Interviewer: The target is a cupredoxin domain-containing protein from an unclassified Piscinibacter, possibly just one domain of it.

Its sequence is: METRTMMTTARHWVAALMALHTLPAQAGDHVVPQKGNAFAVKRLEIRVGDTVRFLNLDPVPHNAFSLSPGNPFDTKILTKGESRDISFDNPGIVDIECAIHPGMQMSIEVRR

The starting binder is a nanobody, numbered sequentially along its chain: DVQLQESGGGSVQAGGSLTLSCTASGLIFSRHAMGWYRQAPGKERELIATIINVDYPIYKDSVQGRFIITRDNTGDNTKSTVTLQMNRLKPEDTAVYYCNTLDTARDEFTWGQGTRVTVSS

Predicted complex (target, then binder):
Amino acid sequence: METRTMMTTARHWVAALMALHTLPAQAGDHVVPQKGNAFAVKRLEIRVGDTVRFLNLDPVPHNAFSLSPGNPFDTKILTKGESRDISFDNPGIVDIECAIHPGMQMSIEVRR
Amino acid sequence: DVQLQESGGGSVQAGGSLTLSCTASGLIFSRHAMGWYRQAPGKERELIATIINVDYPIYKDSVQGRFIITRDNTGDNTKSTVTLQMNRLKPEDTAVYYCNTLDTARDEFTWGQGTRVTVSS
Repeated sequence: METRTMMTTARHWVAALMALHTLPAQAGDHVVPQKGNAFAVKRLEIRVGDTVRFLNLDPVPHNAFSLSPGNPFDTKILTKGESRDISFDNPGIVDIECAIHPGMQMSIEVRR
Repeated sequence: DVQLQESGGGSVQAGGSLTLSCTASGLIFSRHAMGWYRQAPGKERELIATIINVDYPIYKDSVQGRFIITRDNTGDNTKSTVTLQMNRLKPEDTAVYYCNTLDTARDEFTWGQGTRVTVSS
């Protein structure tokens, strides 16, 4: 009796115990590296309640912030190797920028 | 060609306050951040506060709640003044404080000469 991973589709089957689908939903849900004065992902789709880790891989400081009304946030200043997890609790489009480097931006679509 | 001048440094006892000022002249866009860095003896320069326009200050955790950055821009993009009000100062805040902003013509950050802050116990 074999279990299938949840990543292989809606085709599912039974039993056993399964193939534990117990990935920690919080840790490692999504990681967005900051490198080359850019977000490595320009557009990301997530679900309500997901977390995103912003991780600075540059030698210079960055932040990630949003003024989008449903999901405002600021990671504060991240130096090289620092990260911060942000939870997205409301659906919508979130425009995200670095305040330090003009043109450094991405968007996140938060789906129900 | 962007030029920056800091002022307001000095000596103060722990628990005291100082206000630093930085005037930037040249082509200064309100959407571009102006920041305050500091460099303590023997340490690397660190960004402690930055602000875009007049609306969105951003701080390092170590100064959050004690320091207040504010900014005033002329409407013709030729001058900006950024101010750092430093409250409840601690000896570890002793450093040379530098302001910076992006010089878009050079695509490089440009820096002031620095202003020294000394906080004694």

Where is the site?

Designer: In the target's loops, at N37, V60, P61, N63, F65, L67, D74, K76, I77 and C98 through P102. All structures and changes in binding here are computed, and none is confirmed by measurement.

Interviewer: Each variant is compared with the parent sequence, the best design so far. Could Y59W, in the binder's CDR2, boost predicted affinity?

Designer: The start has no reliable pose, so Y59 has no contacts to cite. The substitution likely reduces binding and is dropped. The variant has no reliable pose either, leaving the reason unclear.

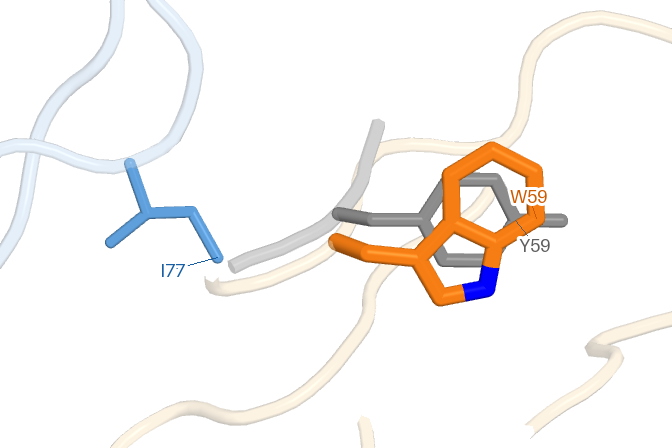
Y59W near target I77, with the old side chain gray, the new one orange and target residues blue. Throughout, dashed lines are the polar contacts of just the one model drawn; the text goes by what most predictions agree on, which may be fewer bonds.

Interviewer: Is A33S/V54T/Y56F/L102F, spanning all three CDRs of that unplaced start, predicted to bind more tightly?

Designer: Yes, and it becomes the parent. A pose emerges: binder S33 hydrogen-bonds to the backbone of target A99, F56 lies against target F65 and L67, and F102 meets target P102. T54 makes no consistent contact. Phenylalanines plausibly suit those nonpolar surfaces, but no single substitution can take the credit.

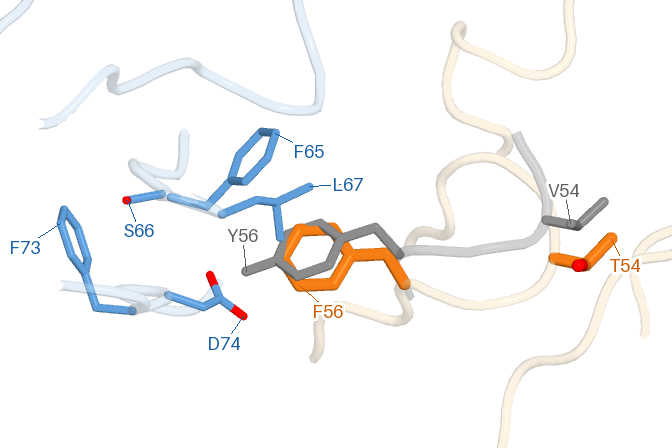
Y56F and V54T with target F65, L67, F73 and D74.

Interviewer: In CDR2, P57 grazes target D74, while I58 rests on N63, D74 and K76. Does P57D/I58L bring stronger predicted binding?

Designer: It does, and both are kept. D57 has no lasting contact, while L58 trades D74 for target I77 and I100. Binder S33 now touches I100 and moves its hydrogen bond to that backbone, and F56 reaches A99. Binder Y37 loses target P61, and Y59 loses a backbone hydrogen bond with I77. Leucine may fit better between the two isoleucines, though the substitutions aren't separated.

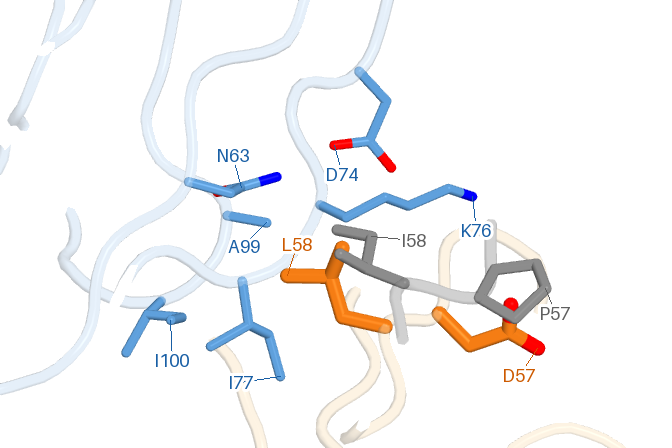
I58L and P57D with target N63, D74, K76, I77 and I100.

Interviewer: D107, in CDR3, has no regular contact with the target. Could D107E raise predicted affinity?

Designer: Yes, it likely does, and it carries forward. E107 keeps the charge and also stays clear of the target, so contacts don't explain the gain.

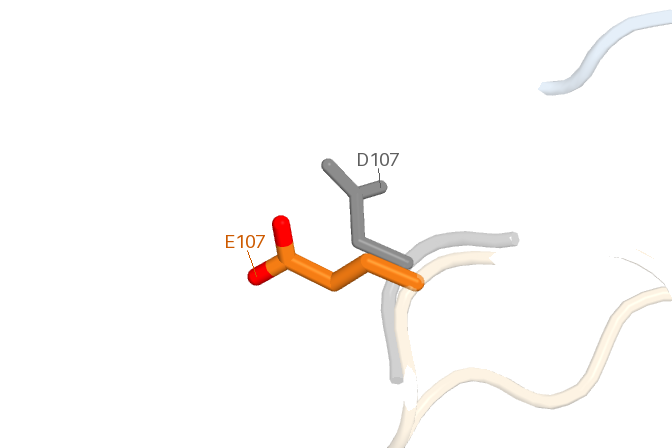
D107E, with no target residue close enough to draw.

Interviewer: H32, in CDR1, sits against target P102. Is H32N expected to bind more tightly?

Designer: No, less tightly, so H32 stays. Asparagine still touches P102, but perhaps offers the proline less surface than histidine's ring does.

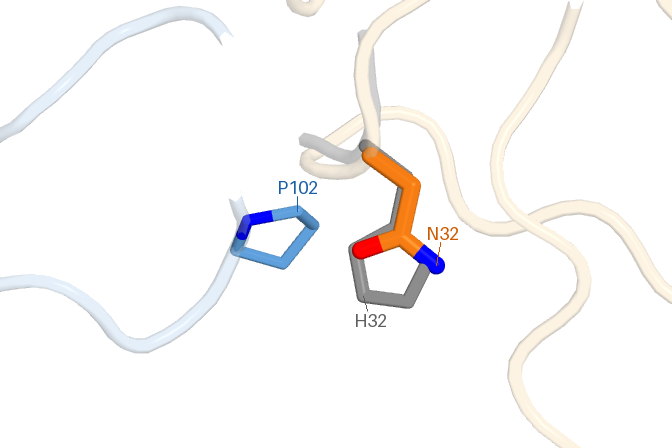
H32N beside target P102.

Interviewer: Its neighbor S33 touches target I100 and hydrogen-bonds to its backbone. Does S33Y strengthen predicted binding?

Designer: No, predicted binding weakens sharply and the pose becomes uncertain. Tyrosine is probably too bulky so close to the target's backbone. Serine stays.

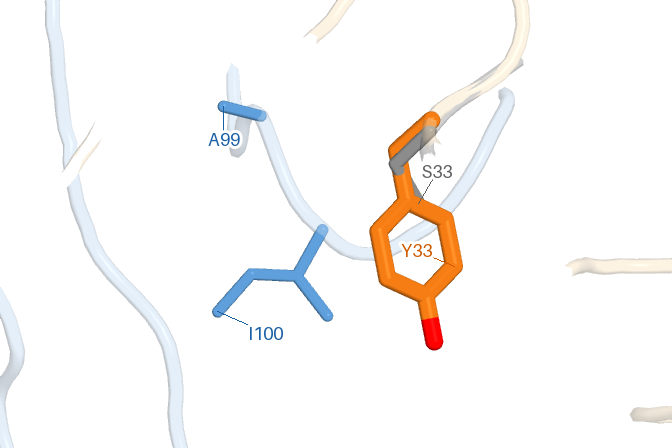
S33Y laid onto the parent's pose, with target A99 and I100.

Interviewer: Binder F56 covers target F65, L67 and A99, and F102 touches P102. Could restoring the original residues, F56Y/F102L, boost predicted affinity?

Designer: No, it likely reduces binding, so both phenylalanines remain. Yet the contacts persist, and Y56 adds a hydrogen bond to target D74. Binder S33 also bonds to the A99 backbone, and I52 meets F65. Partly burying a hydroxyl may cost more than its bond repays, or leucine may cover P102 less well.

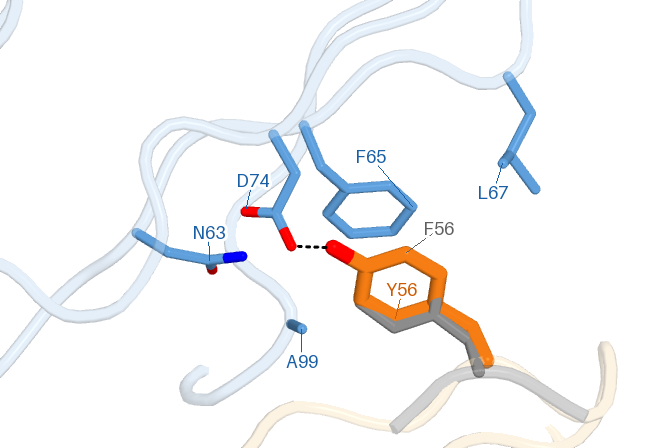
F56Y with target F65, L67, D74 and A99.

Interviewer: With F56 on that same patch and Y59 just brushing target I77, is F56Y/Y59D predicted to bind more tightly?

Designer: No, far less tightly, with no dependable pose, and it is discarded. Tyrosine at 56 allows a pose in the previous variant, so I suspect the charge at 59, near nonpolar I77, though it isn't tried alone.

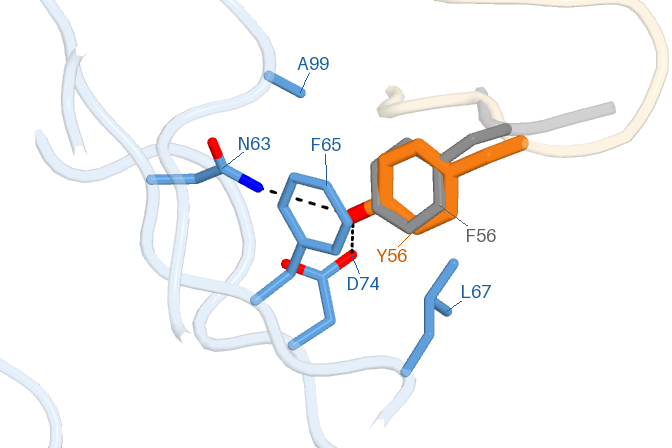
F56Y with target N63, F65, L67, D74 and A99.

Interviewer: Binder L58 touches target N63, K76, I77 and I100. Does L58V bring stronger predicted binding?

Designer: No, the prediction is much weaker, and leucine stays. Valine holds the other contacts but loses I100, apparently because it is too short to reach.

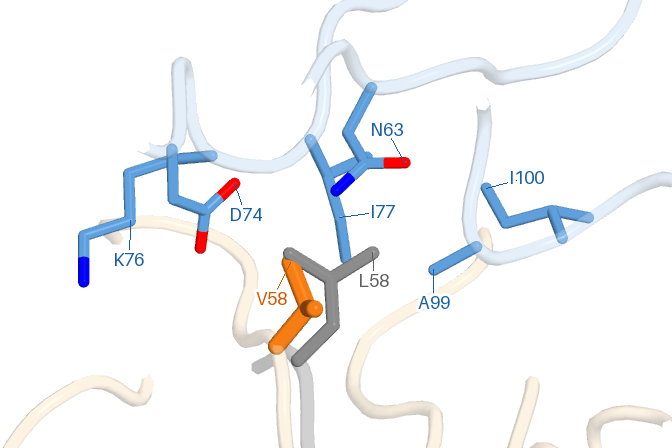
L58V with target N63, K76, I77 and I100.

Interviewer: Back at S33, with its hydrogen bond to the target's I100 backbone, could S33L boost predicted affinity?

Designer: No, it likely reduces binding greatly, leaving no trustworthy pose. Leucine adds bulk and its side chain cannot hydrogen-bond, which probably suits that exposed backbone poorly. The parent is unchanged.

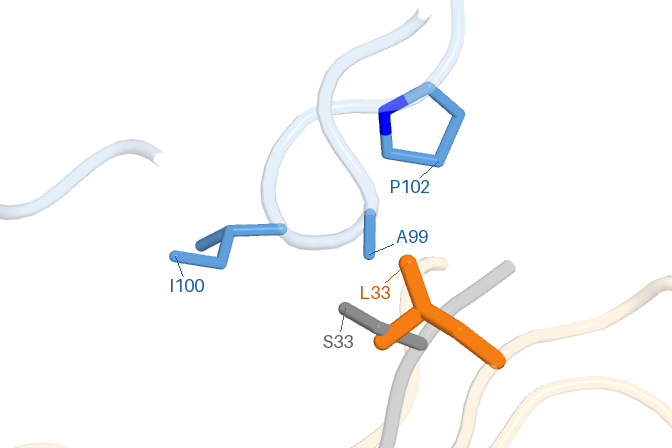
S33L with target A99, I100 and P102.

Interviewer: Binder H32 rests on target P102, T50 in CDR2 skims I100, and F56 and L58 cover the patches around F65 and I77. Is H32W/T50W/F56K/L58E expected to bind more tightly?

Designer: No, far less tightly, and none of it is kept. No convincing pose remains. Charges replacing nonpolar contacts, or crowding by the tryptophans, could each be responsible.

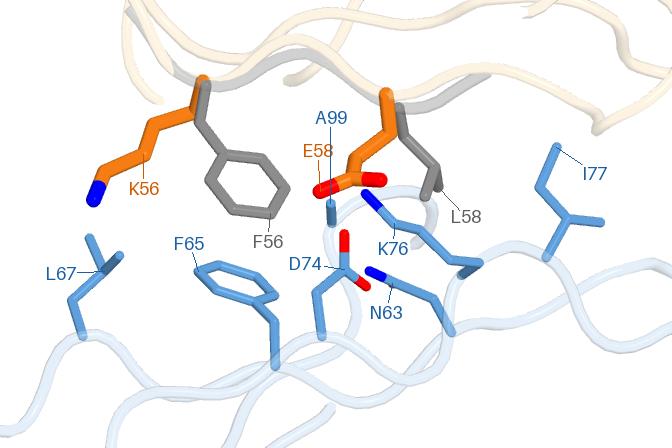
L58E and F56K laid onto the parent's pose, with target F65, L67, K76 and I77.

Interviewer: Binder S33 still bonds to I100, and I52 in CDR2 lightly touches target F65 and A99. Does S33N/I52T strengthen predicted binding?

Designer: Yes, and this is the new parent. N33 hydrogen-bonds to the A99 backbone and touches target P102, while T52 and T50 settle against A99. Binder F56 adds target D74, F102 adds H101, and H32 leaves P102. Asparagine is about leucine's size but polar, so hydrogen bonding at 33 seems to matter, though the gain belongs to the pair.

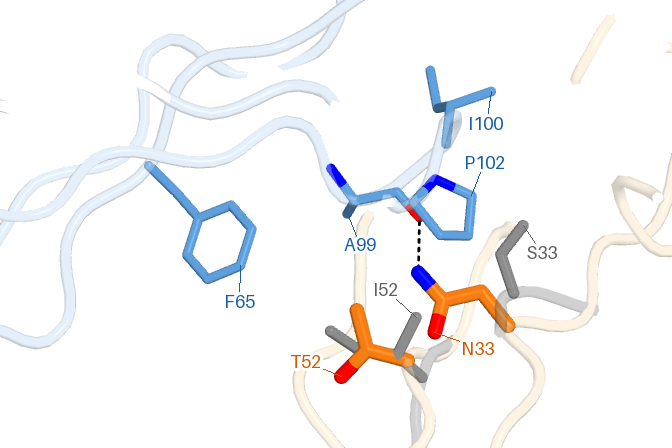
S33N and I52T with target F65, A99, I100 and P102.

Interviewer: Now N33 holds target A99 and P102, T54 has no stable contact, F56 covers F65, L67, D74 and A99, and F109 in CDR3 grazes I100 and H101. Could N33I/T54R/F56R/F109D boost predicted affinity?

Designer: No, it likely reduces binding severely, and it is dropped. The pose is unresolved. Losing both the side-chain hydrogen bond at 33 and the ring at 56 is a plausible cause, but the blame can't be divided.

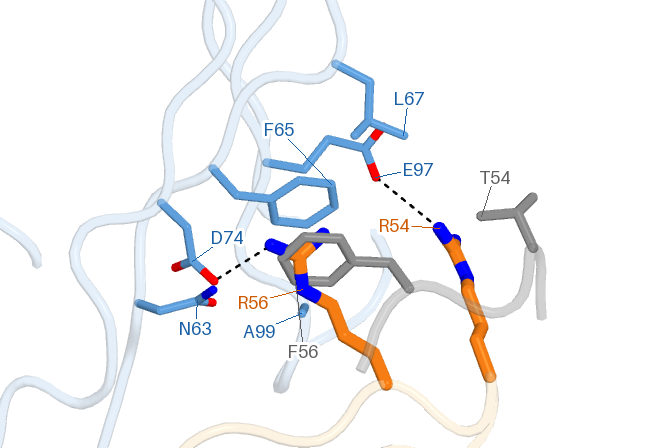
F56R and T54R with target F65, L67, D74 and E97.

Interviewer: Is F109D alone, replacing that light touch on I100 and H101, predicted to bind more tightly?

Designer: Yes, and it joins the parent. D109 only brushes target V60, which hardly explains the gain. The result does suggest that the previous variant's loss comes from its other substitutions.

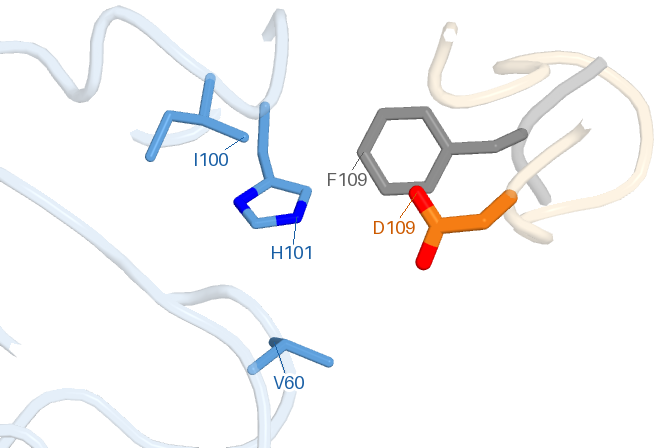
F109D with target V60, I100 and H101.

Interviewer: Does D109P, changing the residue that brushes V60, bring stronger predicted binding?

Designer: No, predicted binding weakens, so aspartate stays. Proline makes no consistent contact. Since aspartate beats both phenylalanine and proline, this peripheral position may prefer a polar residue. Proline could also strain the loop.

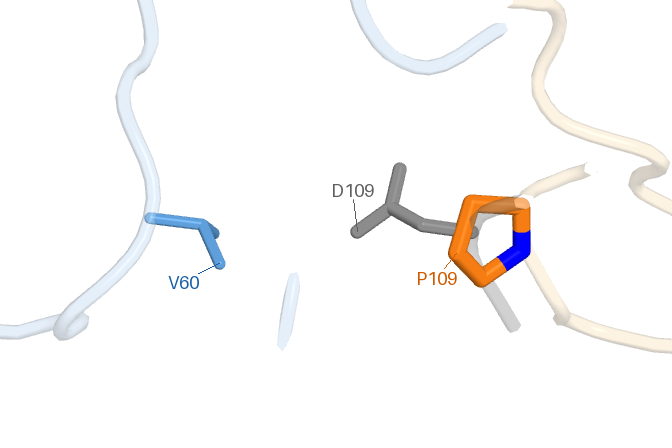
D109P near target V60.

Interviewer: L58 still touches target N63, K76, I77 and I100. Could L58V boost predicted affinity in this newer parent?

Designer: No, it likely reduces binding, though less drastically than before, and leucine is retained. Valine again misses I100, and binder F56 loses A99. Binder T50 picks up I100, Y59 forms a backbone hydrogen bond with I77, and K60 touches I77, which may partly compensate.

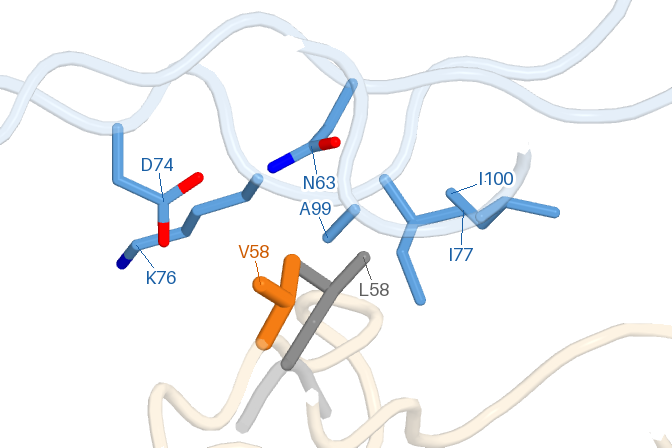
L58V with target N63, K76, I77, A99 and I100.

Interviewer: Binder T50 rests on target A99, F56 covers the F65 patch, Y59 skims I77, and T104 in CDR3 touches P102. Is T50I/F56M/Y59T/T104S expected to bind more tightly?

Designer: No, far less tightly, with no reliable pose, so the parent stands. Methionine may be a poor stand-in for the flat ring at 56, but the other substitutions could matter as much.

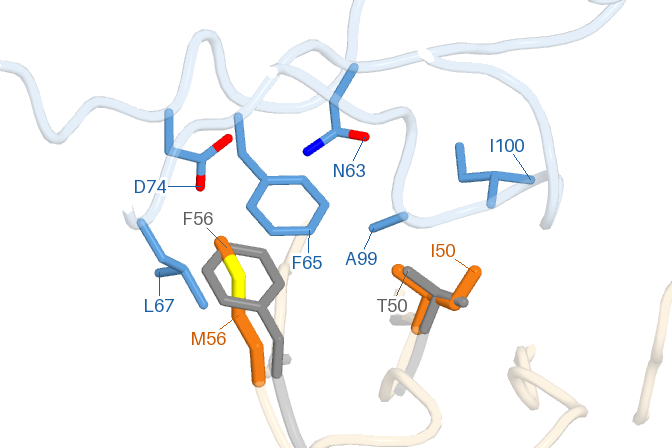
F56M and T50I with target F65, L67, A99 and I100.

Interviewer: Which design is best overall?

Designer: The one carrying A33N/I52T/V54T/Y56F/P57D/I58L/L102F/D107E/F109D. It is predicted to bind far better than the start, with a confidently modelled interface.

Its sequence is: DVQLQESGGGSVQAGGSLTLSCTASGLIFSRHNMGWYRQAPGKERELIATITNTDFDLYKDSVQGRFIITRDNTGDNTKSTVTLQMNRLKPEDTAVYYCNTFDTAREEDTWGQGTRVTVSS

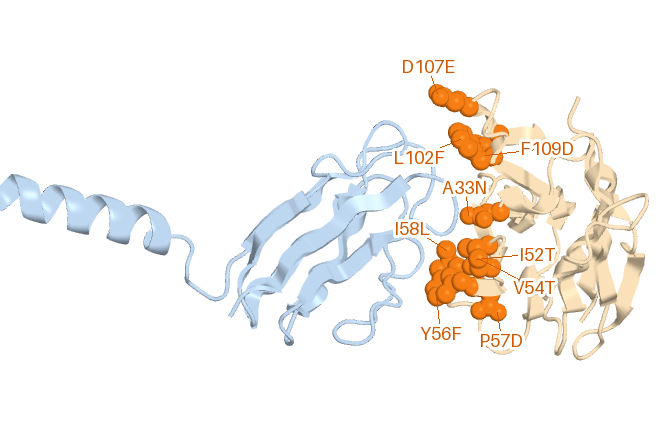
The final complex, with the target pale blue, the binder pale orange and side chains that differ from the start as orange spheres.

Interviewer: What does this target want from a binder?

Designer: The predictions favor nonpolar coverage of its loops, plus a hydrogen bond to the backbone around A99. At binder position 33, they favor a compact polar residue such as asparagine. At 56 they favor phenylalanine, over target F65, L67, D74 and A99, and at 58 leucine, long enough to span I77 and I100.

Around that core, binder T50 and T52 sit on A99, F102 on H101, and T104 on P102. Framework Y37 meets target P61, and L47 meets P61, I77 and I100. Glutamate at 107 and aspartate at 109 are favored for reasons the contacts leave open.

The predictions argue against bulky nonpolar or aromatic residues at 33, a shorter side chain at 58 and proline at 109. Charges at 56, 58 or 59 also look unfavorable, though they appear only in combined substitutions.